# Nanobody mutations against an N-acetyltransferase domain-containing protein

The target was an N-acetyltransferase domain-containing protein from a marine sediment metagenome.

Target sequence: MRPTKTIYRFLEDKDRDQITKLWNATDIPKFPTSYPEIVAERDGEIIGFLAIHHNQECVLVEPMLCQGRATYWGLWHALEAIFKSIGVTNYSFRLEPHRVAHERLANSRVKKGELRSLGYYKGYMWYERAVA

Starting nanobody, numbered sequentially like the target: QVQLVESGGGLVQAGGTLKLSCAASGSTSHVLVMAWYRQAPGKQRELVASILNRSITNYADSVKGRFTISKDNAENTLYLRMNSLKPEDTAVYYCKALSYSDFKQYDYWGQGTQVTVSS

A model of the two together, with the target as the first chain:
Amino acid sequence: MRPTKTIYRFLEDKDRDQITKLWNATDIPKFPTSYPEIVAERDGEIIGFLAIHHNQECVLVEPMLCQGRATYWGLWHALEAIFKSIGVTNYSFRLEPHRVAHERLANSRVKKGELRSLGYYKGYMWYERAVA
Amino acid sequence: QVQLVESGGGLVQAGGTLKLSCAASGSTSHVLVMAWYRQAPGKQRELVASILNRSITNYADSVKGRFTISKDNAENTLYLRMNSLKPEDTAVYYCKALSYSDFKQYDYWGQGTQVTVSS
């Protein structure tokens, strides 16, 4: 019996078709303008992804899509391992209003002190995370 | 497993240029971050520059504008071009790679290459 391992790695060109299929299955009509950079892979299947944006002022994480709660946390933990390694100590993300499950989870994390809510701005709910 | 071998260090006069290389082998497709660290005698190891894939780079303030990190994905080789070198840049330079799977972080380090900048 072989344990199933989820690997968090960079996007490769071969992943593009699977990413498109994952997005189309969500009924979200627009593909994001920023393309995913980190994928979660298990047994050759892409089961989640996220993108990282940065500019001179901030680090922003989006878009994010994942199959299941374990993959959701795996992506965030992999992301924070990256950030610690490269000296990023703070990042932000935003949620579209219709993503109720993600907003509920983020708000639960705010109550636990893991996130800080920055409030609603330009059509999104914004959050900030301090990386240990 | 990922193995890292640095090269390109040496003795150089202040104001000079060096290019460090770090050859990566093994399970390199799973590497998320590569970075250069340095450690001067009596000091803690410190981040110099890092690269996420080929497009997201970060630099320590002390080296911004003088050092350039880059990566050749086809050759699995990380580079650090160091211009306008100062005696303060004297250190052992280490290559680091990071991978992540199943809630475990894996750090891989090279053996280091000495850079000595004479005044």

All structures and binding outcomes described here were computed predictions, not experimental measurements.

## Leu32→Val

Changing Leu32→Val in CDR1 of the starting nanobody, the initial template, made predicted binding much weaker. Leucine had packed against Tyr8, Arg9 and Ile82 of the target, spanning a strand and a helix. Valine is shorter and branches closer to the backbone, so it may have failed to bridge them, although the variant could not be placed on the target reliably enough to tell. The template was unchanged.

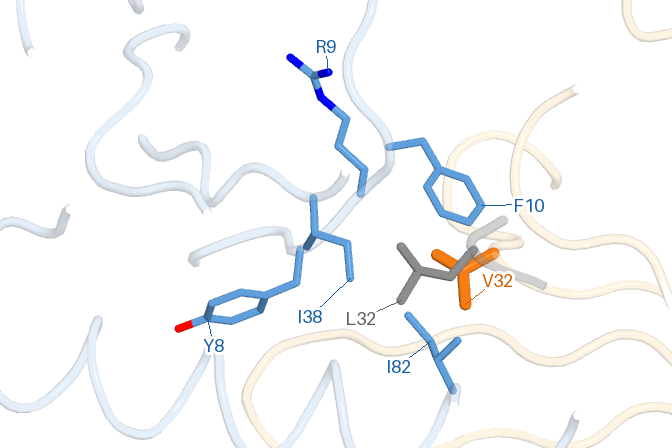
Leu32→Val near target Tyr8, Arg9, Phe10 and Ile82, with the old side chain in gray, the new one in orange and the target's residues in blue. These views use one predicted model apiece and draw its polar contacts as dashes; the description keeps to bonds found in a majority of the models.

## His30→Met + Leu32→Phe

Predicted binding was far weaker with His30→Met + Leu32→Phe, and both were discarded. His30 had rested against target Ile7, close to the patch occupied by the binder's Leu32. No dependable arrangement of the complex emerged. A rigid phenyl ring might have crowded the space that leucine filled, but the loss could not be assigned to either mutation alone.

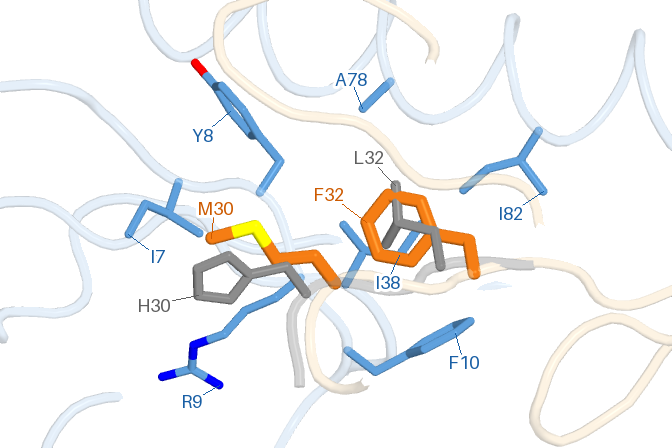
His30→Met + Leu32→Phe beside target Ile7, Tyr8, Arg9, Phe10 and Ile82.

## Phe103→Gly

The CDR3 mutation Phe103→Gly left predicted binding about the same. Phenylalanine had lain against Trp73, Gly74 and His77 on a target helix, whereas glycine kept no consistent contact. Losing a whole aromatic ring at so little cost suggested that this packing contributed less than its appearance implied. The template retained Phe103.

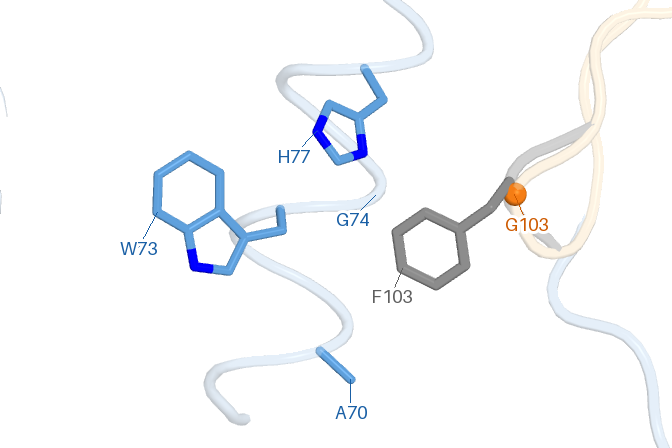
Phe103→Gly next to target Ala70, Trp73, Gly74 and His77.

## Ser101→Ala

With Ser101→Ala, also in CDR3, predicted binding became stronger. Both residues packed against target Ile7, so the contacts alone did not explain the gain. One possibility was that a methyl group suited this hydrocarbon neighbor better than a hydroxyl, which is costly to shield from water without a hydrogen-bonding partner. This variant became the template.

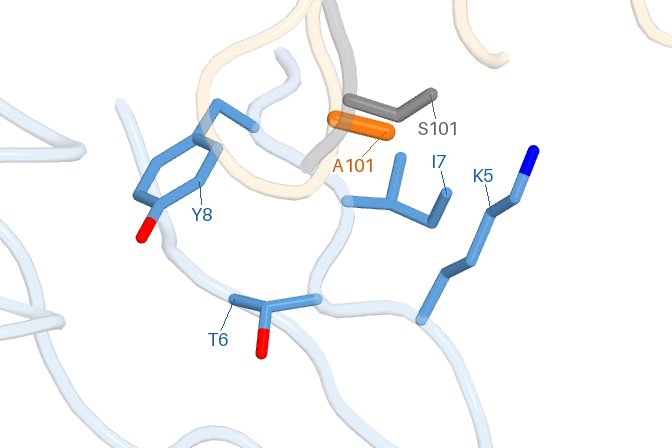
Ser101→Ala alongside target Lys5, Thr6, Ile7 and Tyr8.

## Ser29→Arg + Ser50→Thr

Together, Ser29→Arg + Ser50→Thr strengthened predicted binding. In CDR1, Ser29 had only grazed target Arg9 and Glu12. The longer, positively charged arginine formed salt bridges with target Glu12 and Glu41, although it also approached the like charges of Arg9 and Lys14. In CDR2, threonine preserved the packing that Ser50 had made with target Ile86, while adding a methyl group.

The salt bridges offered a plausible explanation, but this variant could not separate the two mutations. Both were carried forward.

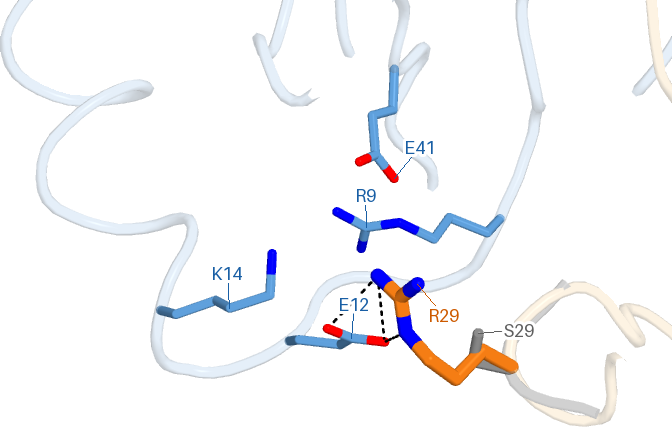
Ser29→Arg among target Arg9, Glu12, Lys14 and Glu41.

## Ala101→Met + Asp102→Pro

The CDR3 pair Ala101→Met + Asp102→Pro gave much weaker predicted binding. Ala101 had touched target Ile7, while Asp102 had packed against target Lys5 and hydrogen-bonded to the backbone of Thr6, partly through its own backbone.

The variant had no trustworthy binding geometry. Proline lacks an amide hydrogen and restricts backbone shape, so it could have disrupted the pairing with the target. Methionine might equally have been too large for the alanine's place. Neither was kept.

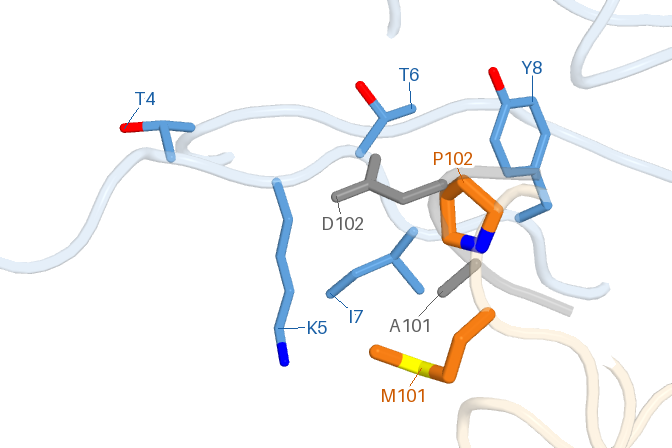
Ala101→Met + Asp102→Pro along target Lys5, Thr6, Ile7 and Tyr8.

## Tyr100→Val

Predicted binding grew stronger after Tyr100→Val in CDR3. Tyrosine had made a backbone-to-backbone hydrogen bond with target Tyr8 and packed against Tyr8, His77, Ala78 and Ala81. Valine preserved that bond and the packing with Tyr8 and Ala78, but gave up the rest. Elsewhere in the binder, Phe103 gained a backbone hydrogen bond to target His77, and Ala101 lost its contact with target Ile7.

Valine favors extended backbone conformations, and its compact shape may have let the loop settle better between the target's strand and helix. Fit seemed to matter more than breadth of contact. Val100 joined the template.

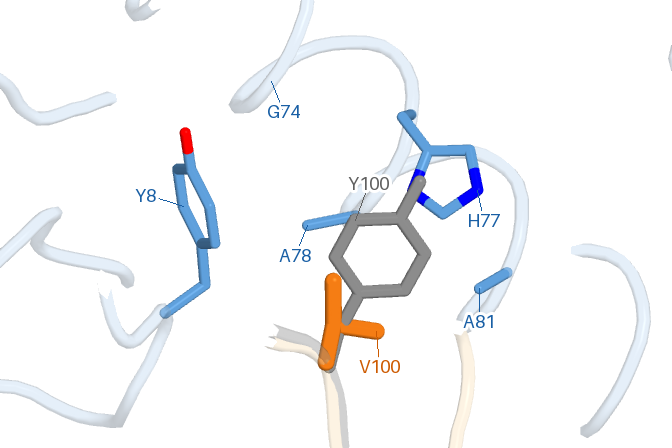
Tyr100→Val between target Tyr8 and the helix bearing His77, Ala78 and Ala81.

## Asn58→Leu

In CDR2, Asn58→Leu weakened predicted binding. Asparagine had only brushed target Ile86, whereas leucine packed against it. Such a hydrophobic pairing would ordinarily look favorable, and the contacts did not account for the loss. The template kept Asn58.

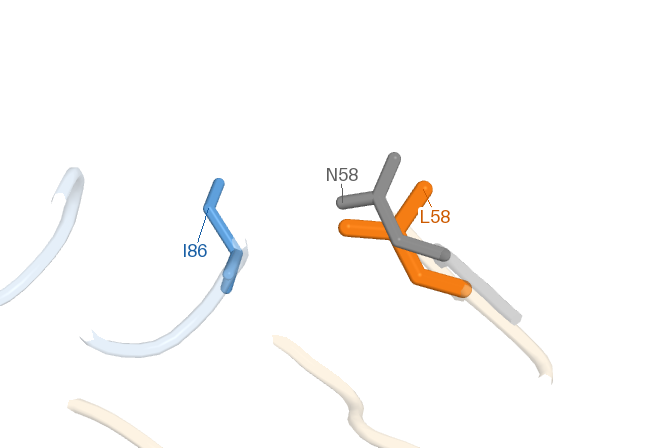
Asn58→Leu beside target Ile86.

## His30→Tyr

His30→Tyr produced essentially no change in predicted binding. Tyrosine maintained histidine's contact with target Ile7 and also reached Arg9, while the binder's Arg29 gained packing against target Arg9 and Glu12. The site evidently had room for a larger ring, but the added contact brought no clear benefit, and His30 stayed.

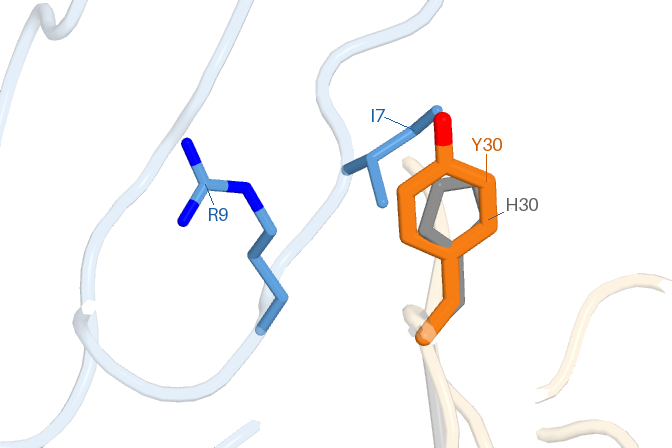
His30→Tyr next to target Ile7 and Arg9.

## Arg29→Ser + His30→Tyr

Combining Arg29→Ser + His30→Tyr led to weaker predicted binding. Tyr30 again packed against target Ile7 and Arg9, and the binder's Val33 picked up a contact with target Ser85. Back at serine, however, position 29 lost its salt bridges to target Glu12 and Glu41 and made only glancing contact.

Because His30→Tyr alone had been neutral, the comparison pointed to the removal of arginine. Its attraction to the glutamates apparently outweighed repulsion from target Arg9 and Lys14. The template remained as it was.

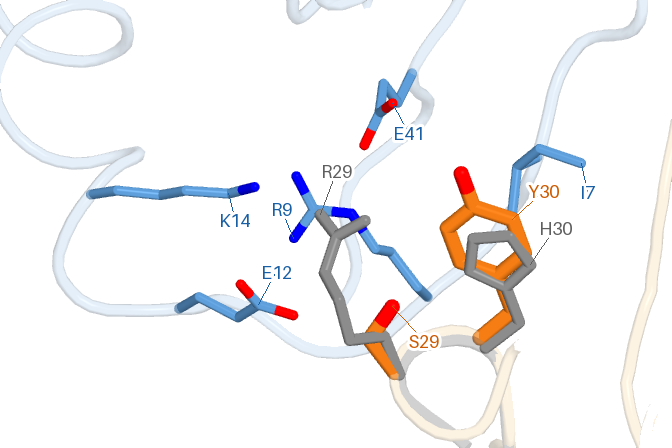
Arg29→Ser + His30→Tyr near target Ile7, Arg9, Glu12, Lys14 and Glu41.

## Asn58→Val + Phe103→Leu

Predicted binding held roughly level with Asn58→Val + Phe103→Leu. Val58 packed against target Ile86, which asparagine had scarcely reached. Leu103 retained the contact with target Trp73 and the backbone hydrogen bond to His77, but lost phenylalanine's packing with Ala70 and Gly74. Meanwhile, the binder's Val33 and Thr50 shifted from target Ile86 to Ser85.

The result agreed with the earlier tolerance of glycine at position 103, though opposing effects of the two mutations could have canceled. Neither was adopted.

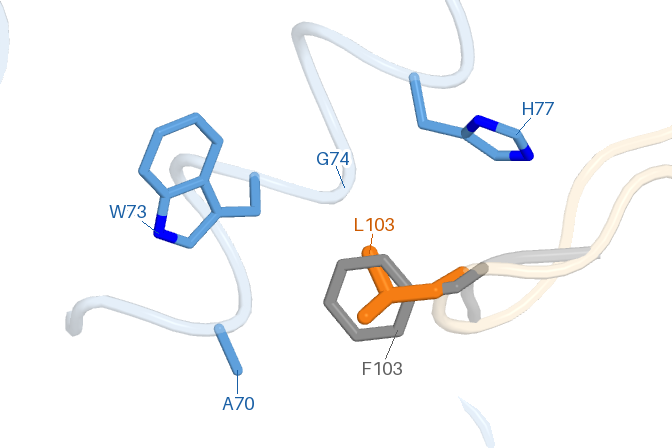
Phe103→Leu against target Ala70, Trp73, Gly74 and His77.

## Gln105→Glu

Introducing Gln105→Glu in CDR3 made little difference to predicted binding. Glutamine had sat at the fringe of target His77 and Ala81. Glutamate packed against both and formed a salt bridge with target Lys84, and the binder's Val33 gained contact with target Ser85. The cost of drawing charged groups away from water may have offset the new attraction. Gln105 was retained.

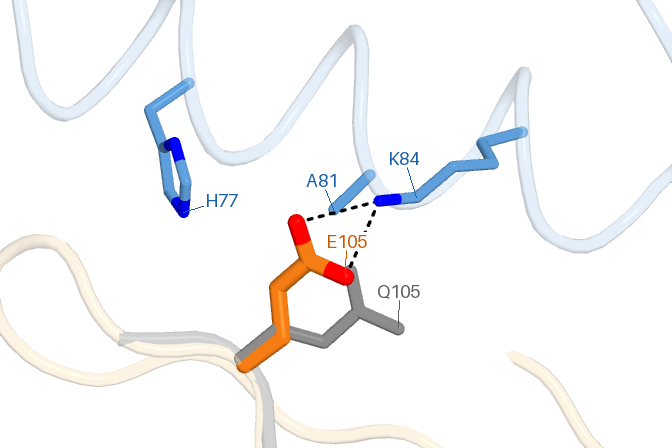
Gln105→Glu near target His77, Ala81 and Lys84.

## Val33→Tyr + Val100→Ile

The variant carrying Val33→Tyr + Val100→Ile showed far weaker predicted binding. In CDR1, Val33 had packed against target Ile82 and Ile86, while Val100 had contacted target Tyr8 and Ala78. With both enlarged, the position of the nanobody on the target became uncertain.

Position 100 had previously accommodated tyrosine, so bulk at position 33 was a reasonable suspect. Isoleucine's branched shape could also have fitted poorly, however, and neither mutation was tested alone. Both valines stayed.

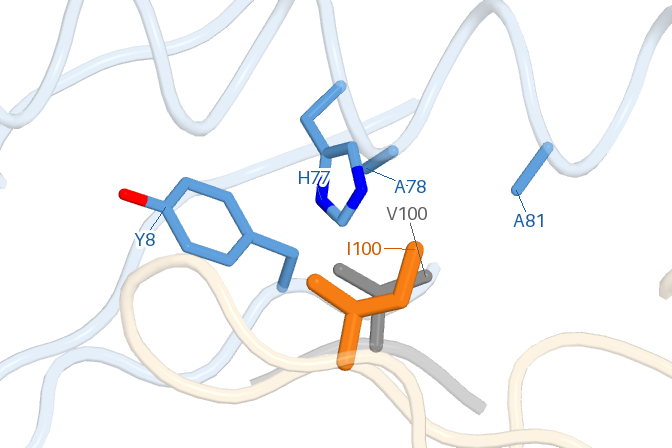
Val100→Ile beside target Tyr8, His77, Ala78 and Ala81.

## Leu52→Gln

Weaker predicted binding followed Leu52→Gln in CDR2. Leucine had packed against both Phe10 and Ile82 of the target, whereas glutamine held only Phe10. Its polar amide was probably a poor match for this hydrophobic surface, where leucine could link strand and helix. Leu52 remained in the template.

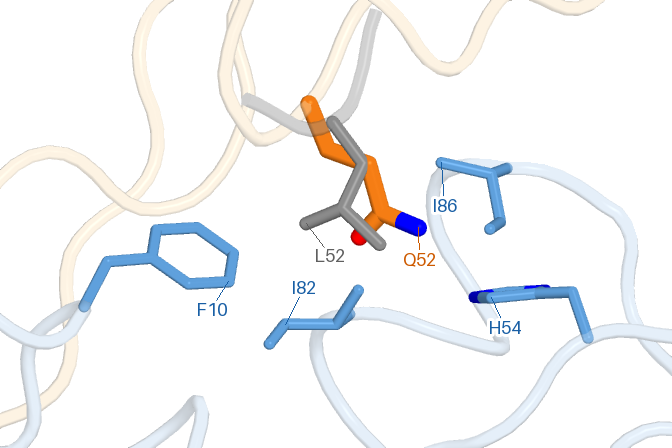
Leu52→Gln near target Phe10, His54, Ile82 and Ile86.

## Val100→Gly

Val100→Gly weakened predicted binding greatly. Valine's backbone hydrogen bond to target Tyr8 and its packing with Tyr8 and Ala78 disappeared, leaving glycine only faintly in touch with Ile7 and Tyr8. New contacts arose elsewhere, from binder Arg29 to target Arg9, from binder Gln105 to target Ala81, and through a backbone hydrogen bond between binder Asp102 and target Tyr8, but they did not compensate.

The benefit of replacing tyrosine with valine therefore did not mean that smaller was always better. A side chain seemed necessary here to fill space and steady the backbone, and Val100 was kept.

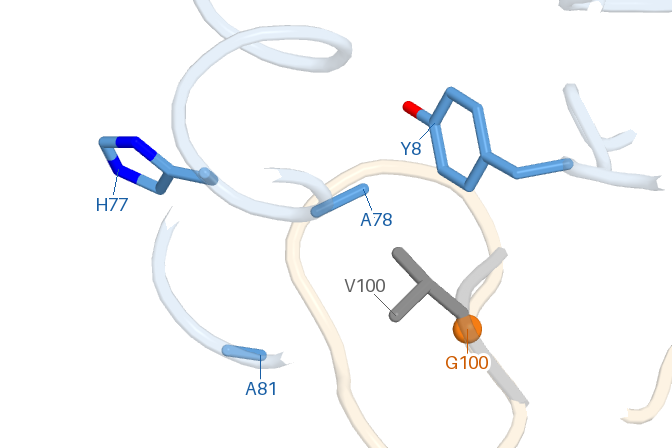
Val100→Gly near target Tyr8, His77, Ala78 and Ala81.

## Leu32→Ile

With Leu32→Ile, predicted binding was much weaker, and the mutation was dropped. In this template, leucine packed against target Tyr8, Arg9, Phe10 and Ile82. Isoleucine kept the other contacts but lost Tyr8. Since the two residues are isomers, shape was the likely cause. Like the valine tried earlier, isoleucine branches at the beta carbon, whereas leucine branches farther out, which may have let it reach Tyr8.

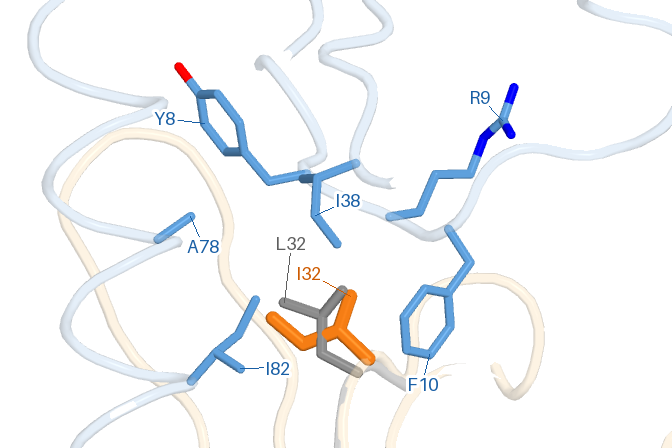
Leu32→Ile among target Tyr8, Arg9, Phe10 and Ile82.

## The resulting design and the target's preferences

The best design carried Ser29→Arg + Ser50→Thr + Tyr100→Val + Ser101→Ala. Its predicted binding was much stronger than that of the starting nanobody, although the modelled interface was only moderately certain.

Final sequence: QVQLVESGGGLVQAGGTLKLSCAASGSTRHVLVMAWYRQAPGKQRELVATILNRSITNYADSVKGRFTISKDNAENTLYLRMNSLKPEDTAVYYCKALSVADFKQYDYWGQGTQVTVSS

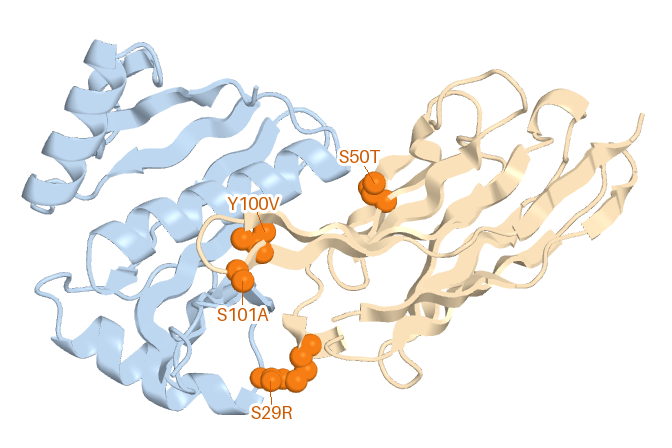
The whole final complex, with the target in pale blue, the binder in pale orange and the side chains that differ from the start as orange spheres.

The predictions favored well-fitted aliphatic side chains across the target surface formed by Tyr8, Phe10, Ala78, Ile82 and Ile86. In the binder, this meant leucine specifically at position 32, a hydrophobic leucine at 52 and a compact valine at 100, with Val33 and Thr50 packing alongside. They also favored alanine over serine at 101, within a CDR3 stretch whose residues 100 and 102 paired with the backbone of target Tyr8 and Thr6. At position 29, they preferred a long, positive side chain able to reach target Glu12 and Glu41.

Binder positions 30, 103 and 105 tolerated the single mutations tried, but extra contacts at 30 and 105 earned nothing. The predictions argued against beta-branched residues at 32, a polar amide at 52, leucine at 58 and glycine at 100. Aromatic residues at 32 or 33, methionine at 30 or 101, isoleucine at 100 and proline at 102 also warranted caution, although each appeared only in a disfavored pair of mutations.